# Minibinder mutations against a Bacillota FAD-binding oxidoreductase

The target is an FAD-binding oxidoreductase from Bacillota, possibly a single domain of it.

Target sequence: MILDLRGSTLEQIREYLASLGGTVLPDGSVSGPGWTARLEPGEHRAFGAVWPRVVVTLTGDPDAVAHAARGLRLRAMRGGG

Starting minibinder: PSQAEIDREERRLDRAYRRAARAAIRNPGATPEFVRTVTAGFRFIARNAARQSLRRLALVFSRDIAGHPRLLRRLRRAYERVLRELQ

Computed backbone of the complex, before any changes:
Amino acid sequence: MILDLRGSTLEQIREYLASLGGTVLPDGSVSGPGWTARLEPGEHRAFGAVWPRVVVTLTGDPDAVAHAARGLRLRAMRGGG
Amino acid sequence: PSQAEIDREERRLDRAYRRAARAAIRNPGATPEFVRTVTAGFRFIARNAARQSLRRLALVFSRDIAGHPRLLRRLRRAYERVLRELQ
């Protein structure tokens, strides 16, 4: 499952994944209960500005991945919550 | 909606905003369309991005109309309305 998240920094996305039970691994991926996330930071241009962008690739157990993806989207939309 | 649909809507709103801002700067009669487009922009961000991006979008829009106090007041009202909708 791939999430293209705009408006959150890489550090924020890692914090959200940690709150979902994730641990940051030496290669920069995040491992959680039944899921692994790969993080690709980048930039997004819109409305005359540059916005933080993180592409998150979730792999693992389909139910664990679906749960992690829903939780990550909710946290990312709240912004710093 | 798919990511492709979100991206198409974003590009459409970006273009509409740019046209509406330019028109409202030149002609006070175009102010209602400016208000509609910035409101749509804020709602789009609220649905598809981080809440902190709403404040940043408001600052970006404010920069574009910095010499126009009437447009700034309308922008502020639109921003505050969308924030209340999120409560």

All structures and outcomes here are computed predictions, with no lab measurement behind them.

## Round 1: Q52R

The predicted binding outcome for Q52R, compared with the starting design, is a wash. Binder Gln52, on helix 3, hydrogen-bonds to target Gln12 and the Gly7 backbone. Arginine keeps both bonds and adds others to target Ser8, Tyr16 and the Gly79 backbone. These may only repay the cost of ordering a long side chain. The starting sequence remains the working design.

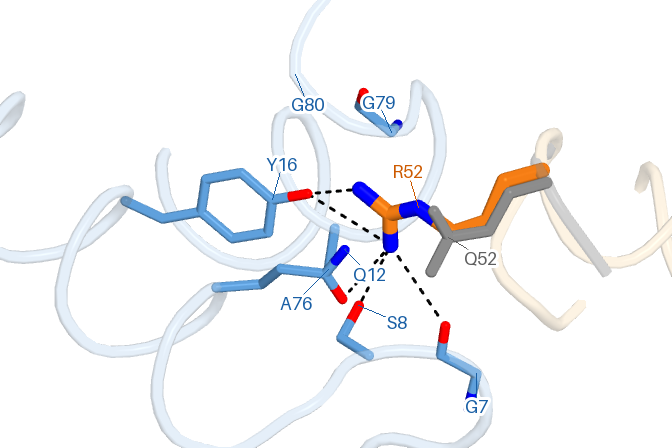
Q52R, with the old side chain in gray, the new one in orange, and target residues including Gly7, Ser8, Gln12 and Tyr16 in blue. Each close-up shows one of several predicted models, with close polar atoms joined by dashes; the text goes by what most predictions agree on, which may be fewer bonds.

## Round 2: E10H/D14A/F61Q

With E10H/D14A/F61Q, predicted affinity worsens sharply. On binder helix 1, Glu10 hydrogen-bonds to target His44, and Asp14 to the backbone of target Phe47. Binder Asp14 and Phe61, the latter on helix 3, also rest against that phenylalanine. The variant cannot be placed reliably on the target, and no single mutation can be blamed.

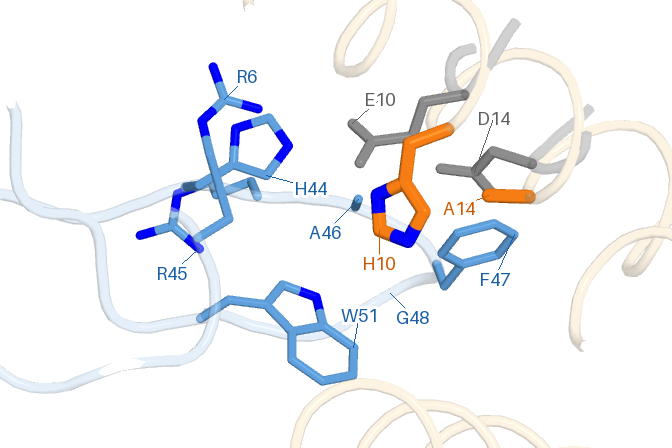
E10H and D14A overlaid on the working design's pose, near target His44, Ala46 and Phe47.

## Round 3: Q3N/E10G/D14F

The Q3N/E10G/D14F form is predicted to perform far worse than the working design. No dependable binding position emerges. Binder Gln3 only grazes target Asp4 and Arg6, so losing the hydrogen-bonding side chains of binder Glu10 and Asp14 seems the likelier cause. Glycine may also loosen helix 1.

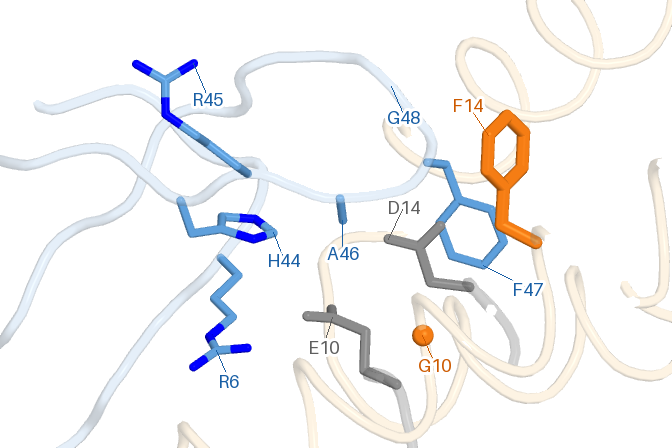
D14F and E10G beside target Arg6, His44 and Phe47.

## Round 4: D14I/R51D/R56Y

The D14I/R51D/R56Y variant's modelled binding falls far below the working design's. Besides removing binder Asp14, it replaces two helix 3 arginines. Binder Arg51 lies against target Arg78 and shares a backbone hydrogen bond with target Met77. Binder Arg56 bonds to the target's Val50 backbone and leans on its Trp51. The variant's placement is too uncertain to show which change matters.

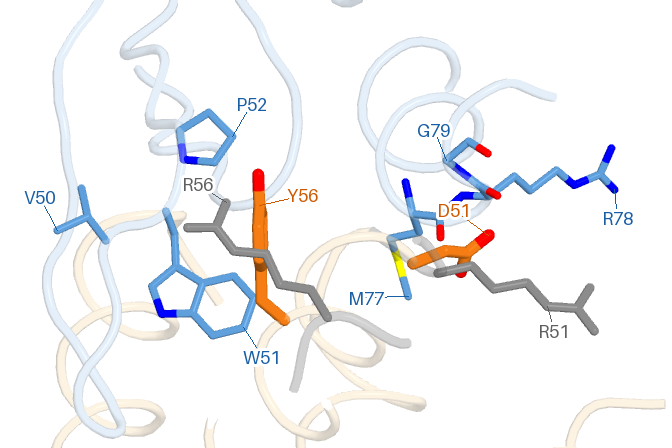
R56Y and R51D overlaid on the working design's pose, near target Val50, Trp51, Met77 and Arg78.

## Round 5: Q3H/A50D/Q52T

For Q3H/A50D/Q52T, the predicted outcome against the working design is a large loss. Binder Ala50, in the loop before helix 3, sits against target Gly7, where a charged aspartate may fit poorly. Threonine may also be too short to make the hydrogen bonds of binder Gln52. Both ideas are tentative, since the variant has no trustworthy pose.

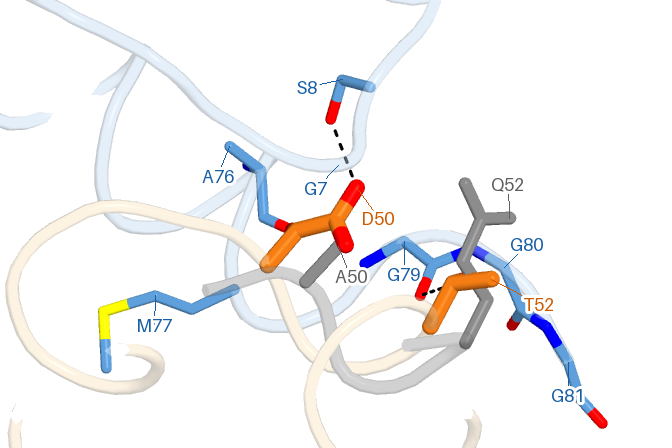
A50D and Q52T near target Gly7, Ser8, Met77 and Gly79.

## Round 6: R18Y

With R18Y, predicted affinity is maintained. Binder Arg18, on helix 1, only brushes target Phe47 and Gly48. Tyrosine hydrogen-bonds to both backbones and packs against the phenylalanine. The contacts do not explain why this brings no gain, and the mutation is not kept.

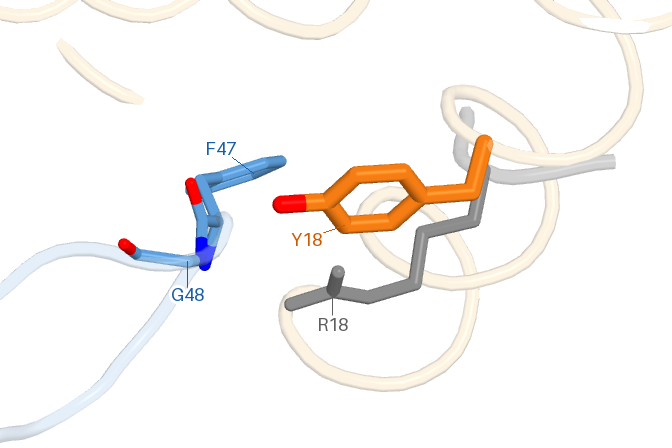
R18Y beside target Phe47 and Gly48.

## Round 7: L13S/R18Y/R47L

The L13S/R18Y/R47L form is expected to bind far worse than the working design. Its position on the target is unresolved. R18Y is neutral alone, and binder Arg47, on helix 2, hardly reaches target Met77. Suspicion therefore falls on binder Leu13, whose hydrophobic contact with target Phe47 a small polar serine would struggle to replace.

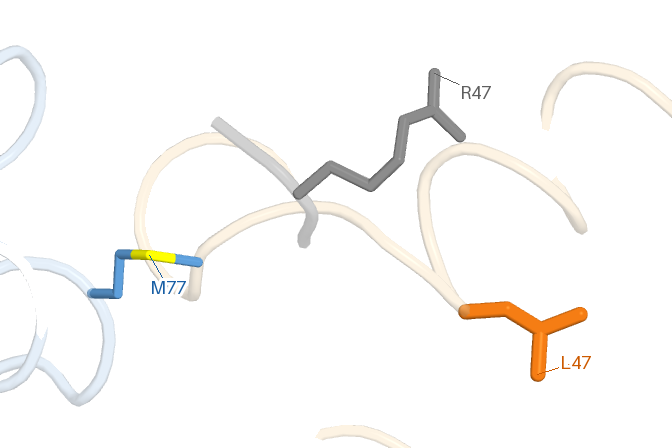
R47L overlaid on the working design's pose, near target Met77.

## Round 8: E10D

The E10D variant underperforms the working design by a wide margin in predicted binding. Binder Glu10 hydrogen-bonds to target His44 and packs against it and target Ala46. Aspartate keeps the charge but is one methylene shorter, and the complex loses its well-defined pose. This suggests that the position needs reach, and that charge alone is insufficient.

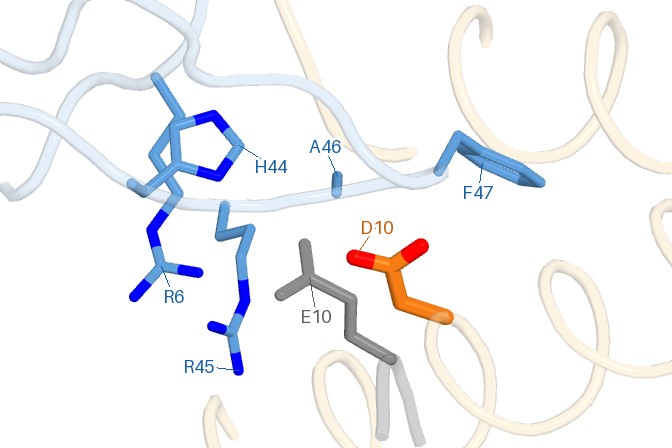
E10D near target Arg6, His44 and Ala46.

## Round 9: L13F/V60F/R63L

The computed outcome for L13F/V60F/R63L is a heavy loss relative to the working design. Binder Leu13 touches target Phe47, while on helix 3 binder Val60 touches target Ala49 and binder Arg63 bonds to the target's Gly48 backbone. Two new rings may crowd this target loop, and leucine cannot supply arginine's hydrogen bond. No reliable pose is available to separate these possibilities.

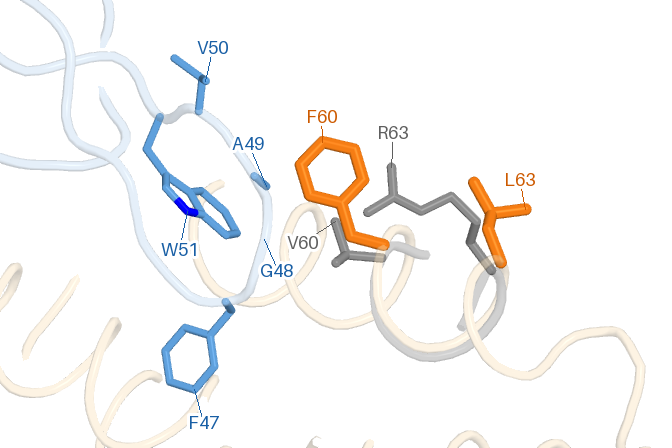
V60F and R63L overlaid on the working design's pose, near target Phe47, Gly48 and Ala49.

## Round 10: E10Y

With E10Y, predicted affinity drops steeply. The binder again finds no convincing position. Tyrosine has length and can hydrogen-bond, but its bulky, neutral ring apparently cannot stand in for binder Glu10 beside target His44 and Ala46.

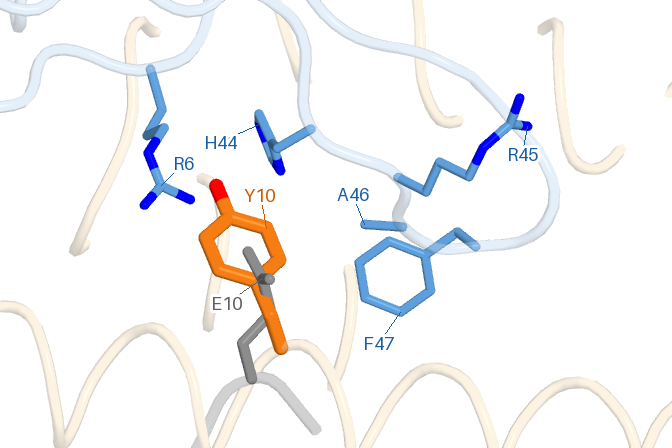
E10Y near target Arg6, His44 and Ala46.

## Round 11: G41V

Against the target, the G41V form is predicted to perform better than the working design. Binder Gly41, on helix 2, makes no consistent target contact, whereas valine reaches target Phe47. It probably fills a gap beside the ring and buries more hydrophobic surface. Binder Glu10 also gains contact with target Phe47, and binder Gln52 with target Gly80. G41V joins the working design.

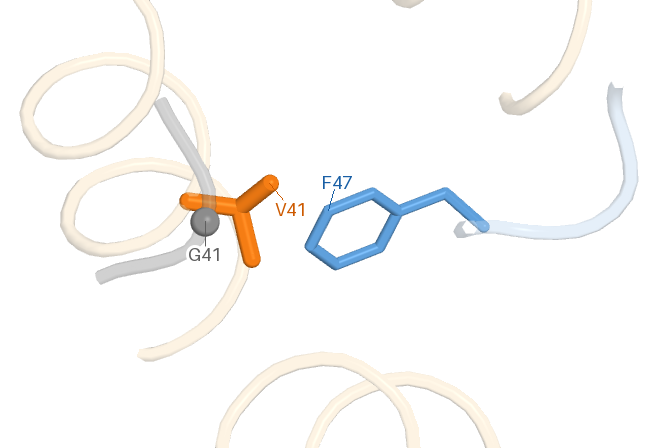
G41V beside target Phe47.

## Round 12: A49Y/Q52R/D64N

The A49Y/Q52R/D64N variant outperforms the working design in predicted binding. In the binder's loop, Ala49 only skims target Arg6 and Met77. Tyrosine there packs against target Arg6 and Trp51 and hydrogen-bonds to target His44. Binder Arg52 again adds bonds to target Ser8 and Tyr16, while position 64 has no lasting contact in either form. Elsewhere, binder Glu10 gains a salt bridge to target Arg6, and binder Phe44 and Ile45 now meet target Phe47.

Since Q52R is neutral in round 1, the tyrosine is the likeliest contributor, though this round does not isolate it. All three mutations are carried forward.

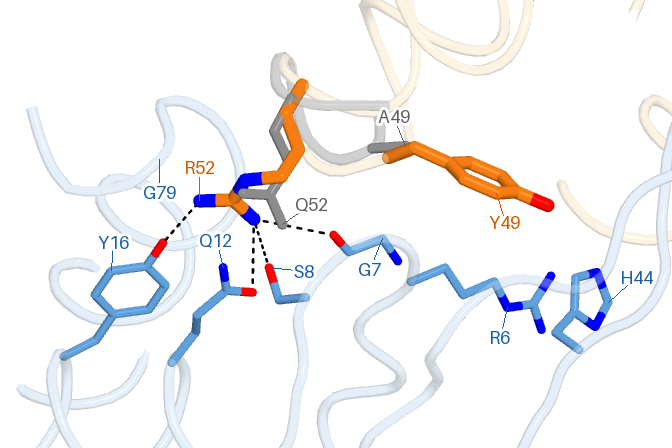
Q52R and A49Y among target Arg6, Ser8, Gln12, Tyr16 and His44.

## Round 13: I45Y/R51D/R52H

The predicted outcome for I45Y/R51D/R52H, set against the working design, is a large loss. Binder Tyr45 touches target Phe47 and Trp51, and binder Asp51 turns a like-charge pairing with target Arg78 into a salt bridge. However, the backbone bond to target Met77 disappears, and binder His52 makes none of arginine's hydrogen bonds. The pose shifts, and binder Glu10 and Phe44 stop packing against target His44 and Phe47, respectively. The new charge pair seemingly cannot offset these losses.

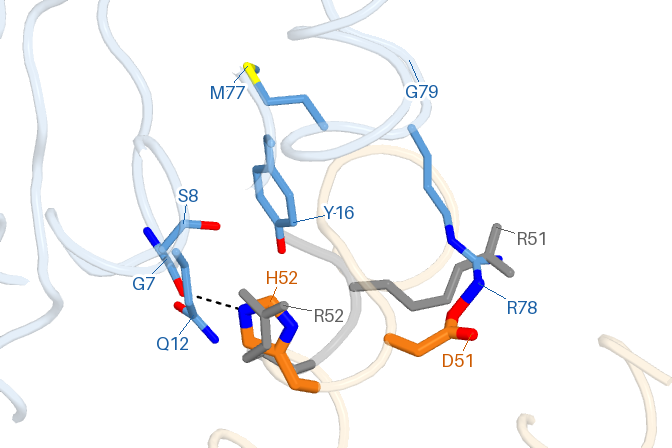
R52H and R51D near target Gly7, Gln12, Met77 and Arg78.

## Round 14: D7A/R47K/F61I

With D7A/R47K/F61I, predicted affinity worsens. The salt bridge from binder Asp7 to target Arg6 is lost, as is the contact of binder Phe61 with target Phe47. Binder Lys47, like the arginine it replaces, scarcely meets target Met77. Either main loss could account for the decline, despite some new packing along helix 1.

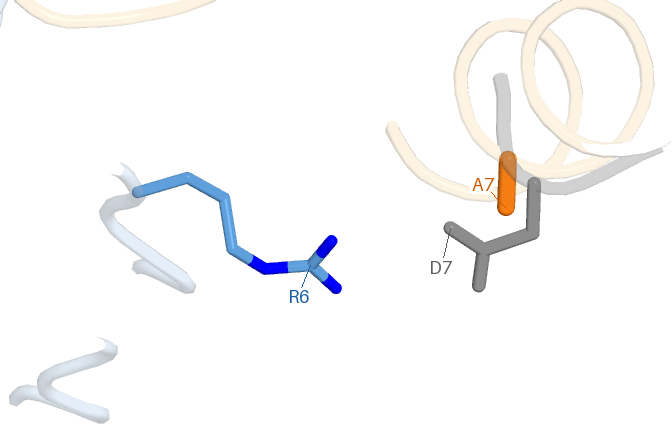
D7A beside target Arg6.

## Round 15: A46Y/A50K/R52S

The A46Y/A50K/R52S form is modelled as binding far worse than the working design. Binder Tyr46 gains a hydrogen bond to target Arg78, and binder Lys50 preserves alanine's contacts with target Arg6 and Gly7. Binder Ser52, however, loses arginine's whole network. That is the most visible explanation, although the two bulkier residues may carry costs too.

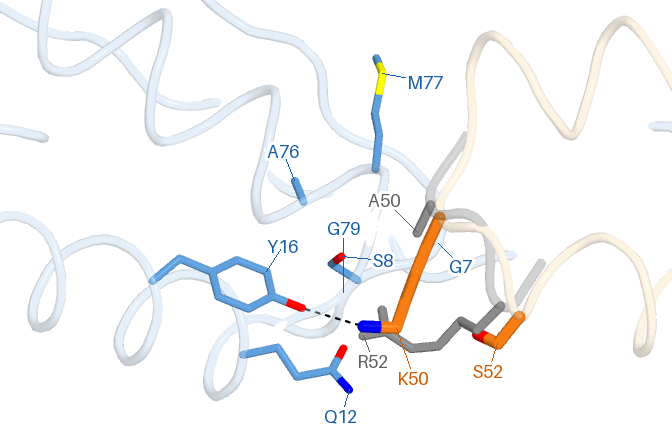
A50K and R52S near target Gly7, Ser8, Gln12 and Tyr16.

## Round 16: Y49F

The Y49F variant's predicted binding falls short of the working design's. The binder's ring still packs against target Arg6 and Trp51 and touches target His44, but can no longer hydrogen-bond to it. Because only the hydroxyl is removed, that bond appears to contribute beyond the ring's packing.

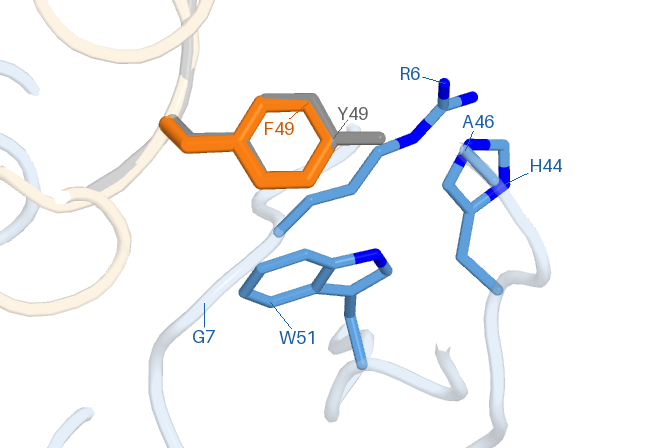
Y49F among target Arg6, His44 and Trp51.

## Round 17: T37V/R52Q/R56L

For T37V/R52Q/R56L, the computed outcome is about even with the working design. Binder position 37 makes no stable target contact either way. Binder Gln52 retains the bonds to target Gly7 and Gln12, which may be the ones that count. Binder Leu56 gives up the bond to target Val50 but still covers target Trp51, suggesting that packing can suffice there. The mutations are not kept.

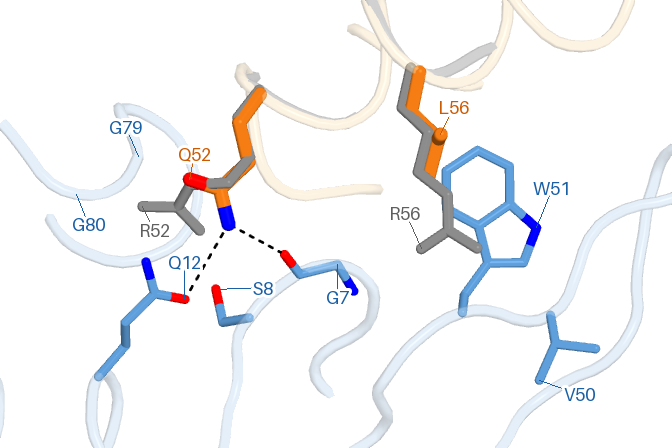
R52Q and R56L near target Gly7, Gln12, Val50 and Trp51.

## Round 18: I65V

With I65V, predicted affinity holds steady. Neither side chain at this position on binder helix 3 engages the target, and trimming one carbon appears to be tolerated. The working design keeps Ile65.

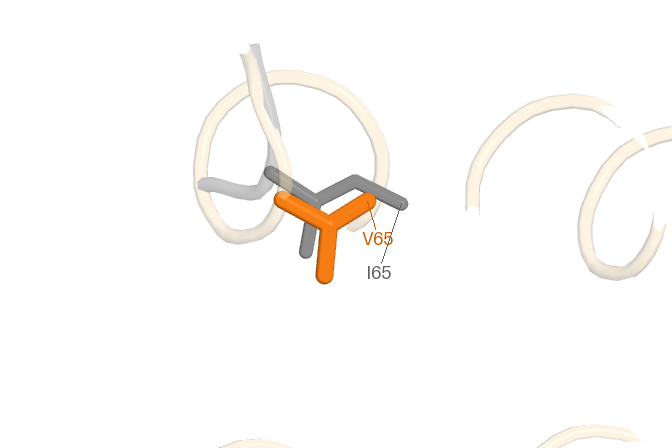
I65V, with no target residue close enough to draw.

## Round 19: E10N/R51W/V60Y

The E10N/R51W/V60Y form is predicted to perform much worse than the working design. Binder Trp51 keeps the backbone bond to target Met77, and binder Tyr60 adds packing against target Phe47 and Gly48. Binder Asn10 still bonds to target His44 but cannot form a salt bridge with target Arg6. Binder Asp7 loses its bridge too, and binder Asp14 its bond to the target's Phe47 backbone, although binder Gln3 gains hydrogen bonds. A weakened helix 1 network would fit the other position 10 results, but E10N is not tested alone.

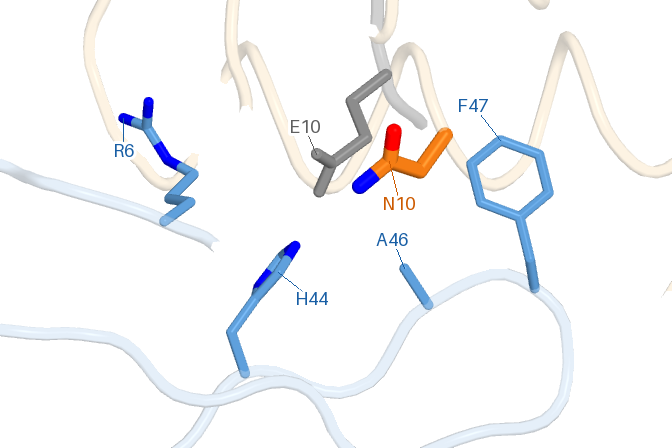
E10N near target Arg6, His44, Ala46 and Phe47.

## Final design: G41V/A49Y/Q52R/D64N

The best design comes from round 12 and includes G41V from round 11. It is predicted to bind far better than the start, with a confidently modelled interface.

Final sequence: PSQAEIDREERRLDRAYRRAARAAIRNPGATPEFVRTVTAVFRFIARNYARRSLRRLALVFSRNIAGHPRLLRRLRRAYERVLRELQ

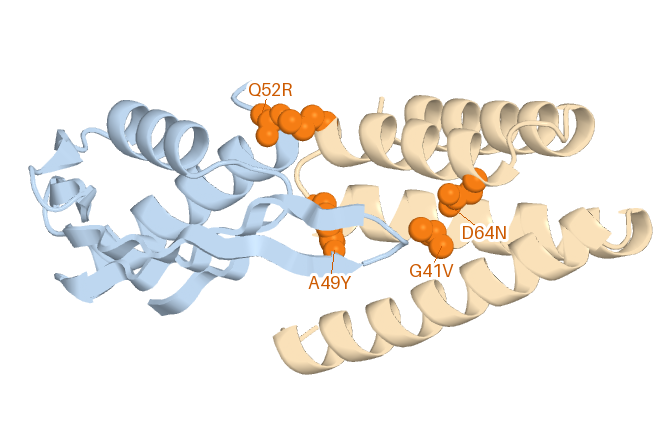
The final complex, with the target in pale blue, the binder in pale orange and the G41V/A49Y/Q52R/D64N side chains as orange spheres.

## What the target wants from a binder

The predictions favor a hydrophobic pocket around target Phe47, built from binder Leu13, Val41, Phe44, Ile45, Leu57 and Phe61. Beside it they favor acidic side chains on helix 1: Asp7 and Glu10 pair with target Arg6, while Glu10 also bonds to target His44 and Asp14 to the target's Phe47 backbone. Only the glutamate among these three is tested alone.

Binder position 49 does best with tyrosine, whose ring meets target Arg6 and Trp51 and whose hydroxyl reaches target His44. Position 52 suits a long polar residue, glutamine or arginine, that can reach target Gly7 and Gln12. Binder positions 50 and 51 supply backbone hydrogen bonds, and 53, 56 and 57 cover target Trp51.

The predictions argue against replacing binder Glu10 or removing the Tyr49 hydroxyl. On the weaker evidence of combined mutations, they also disfavor shortening position 52, removing Asp7 or Asp14, and stripping the hydrophobic pocket. Extra contacts alone, as with R18Y, do not ensure better predicted binding.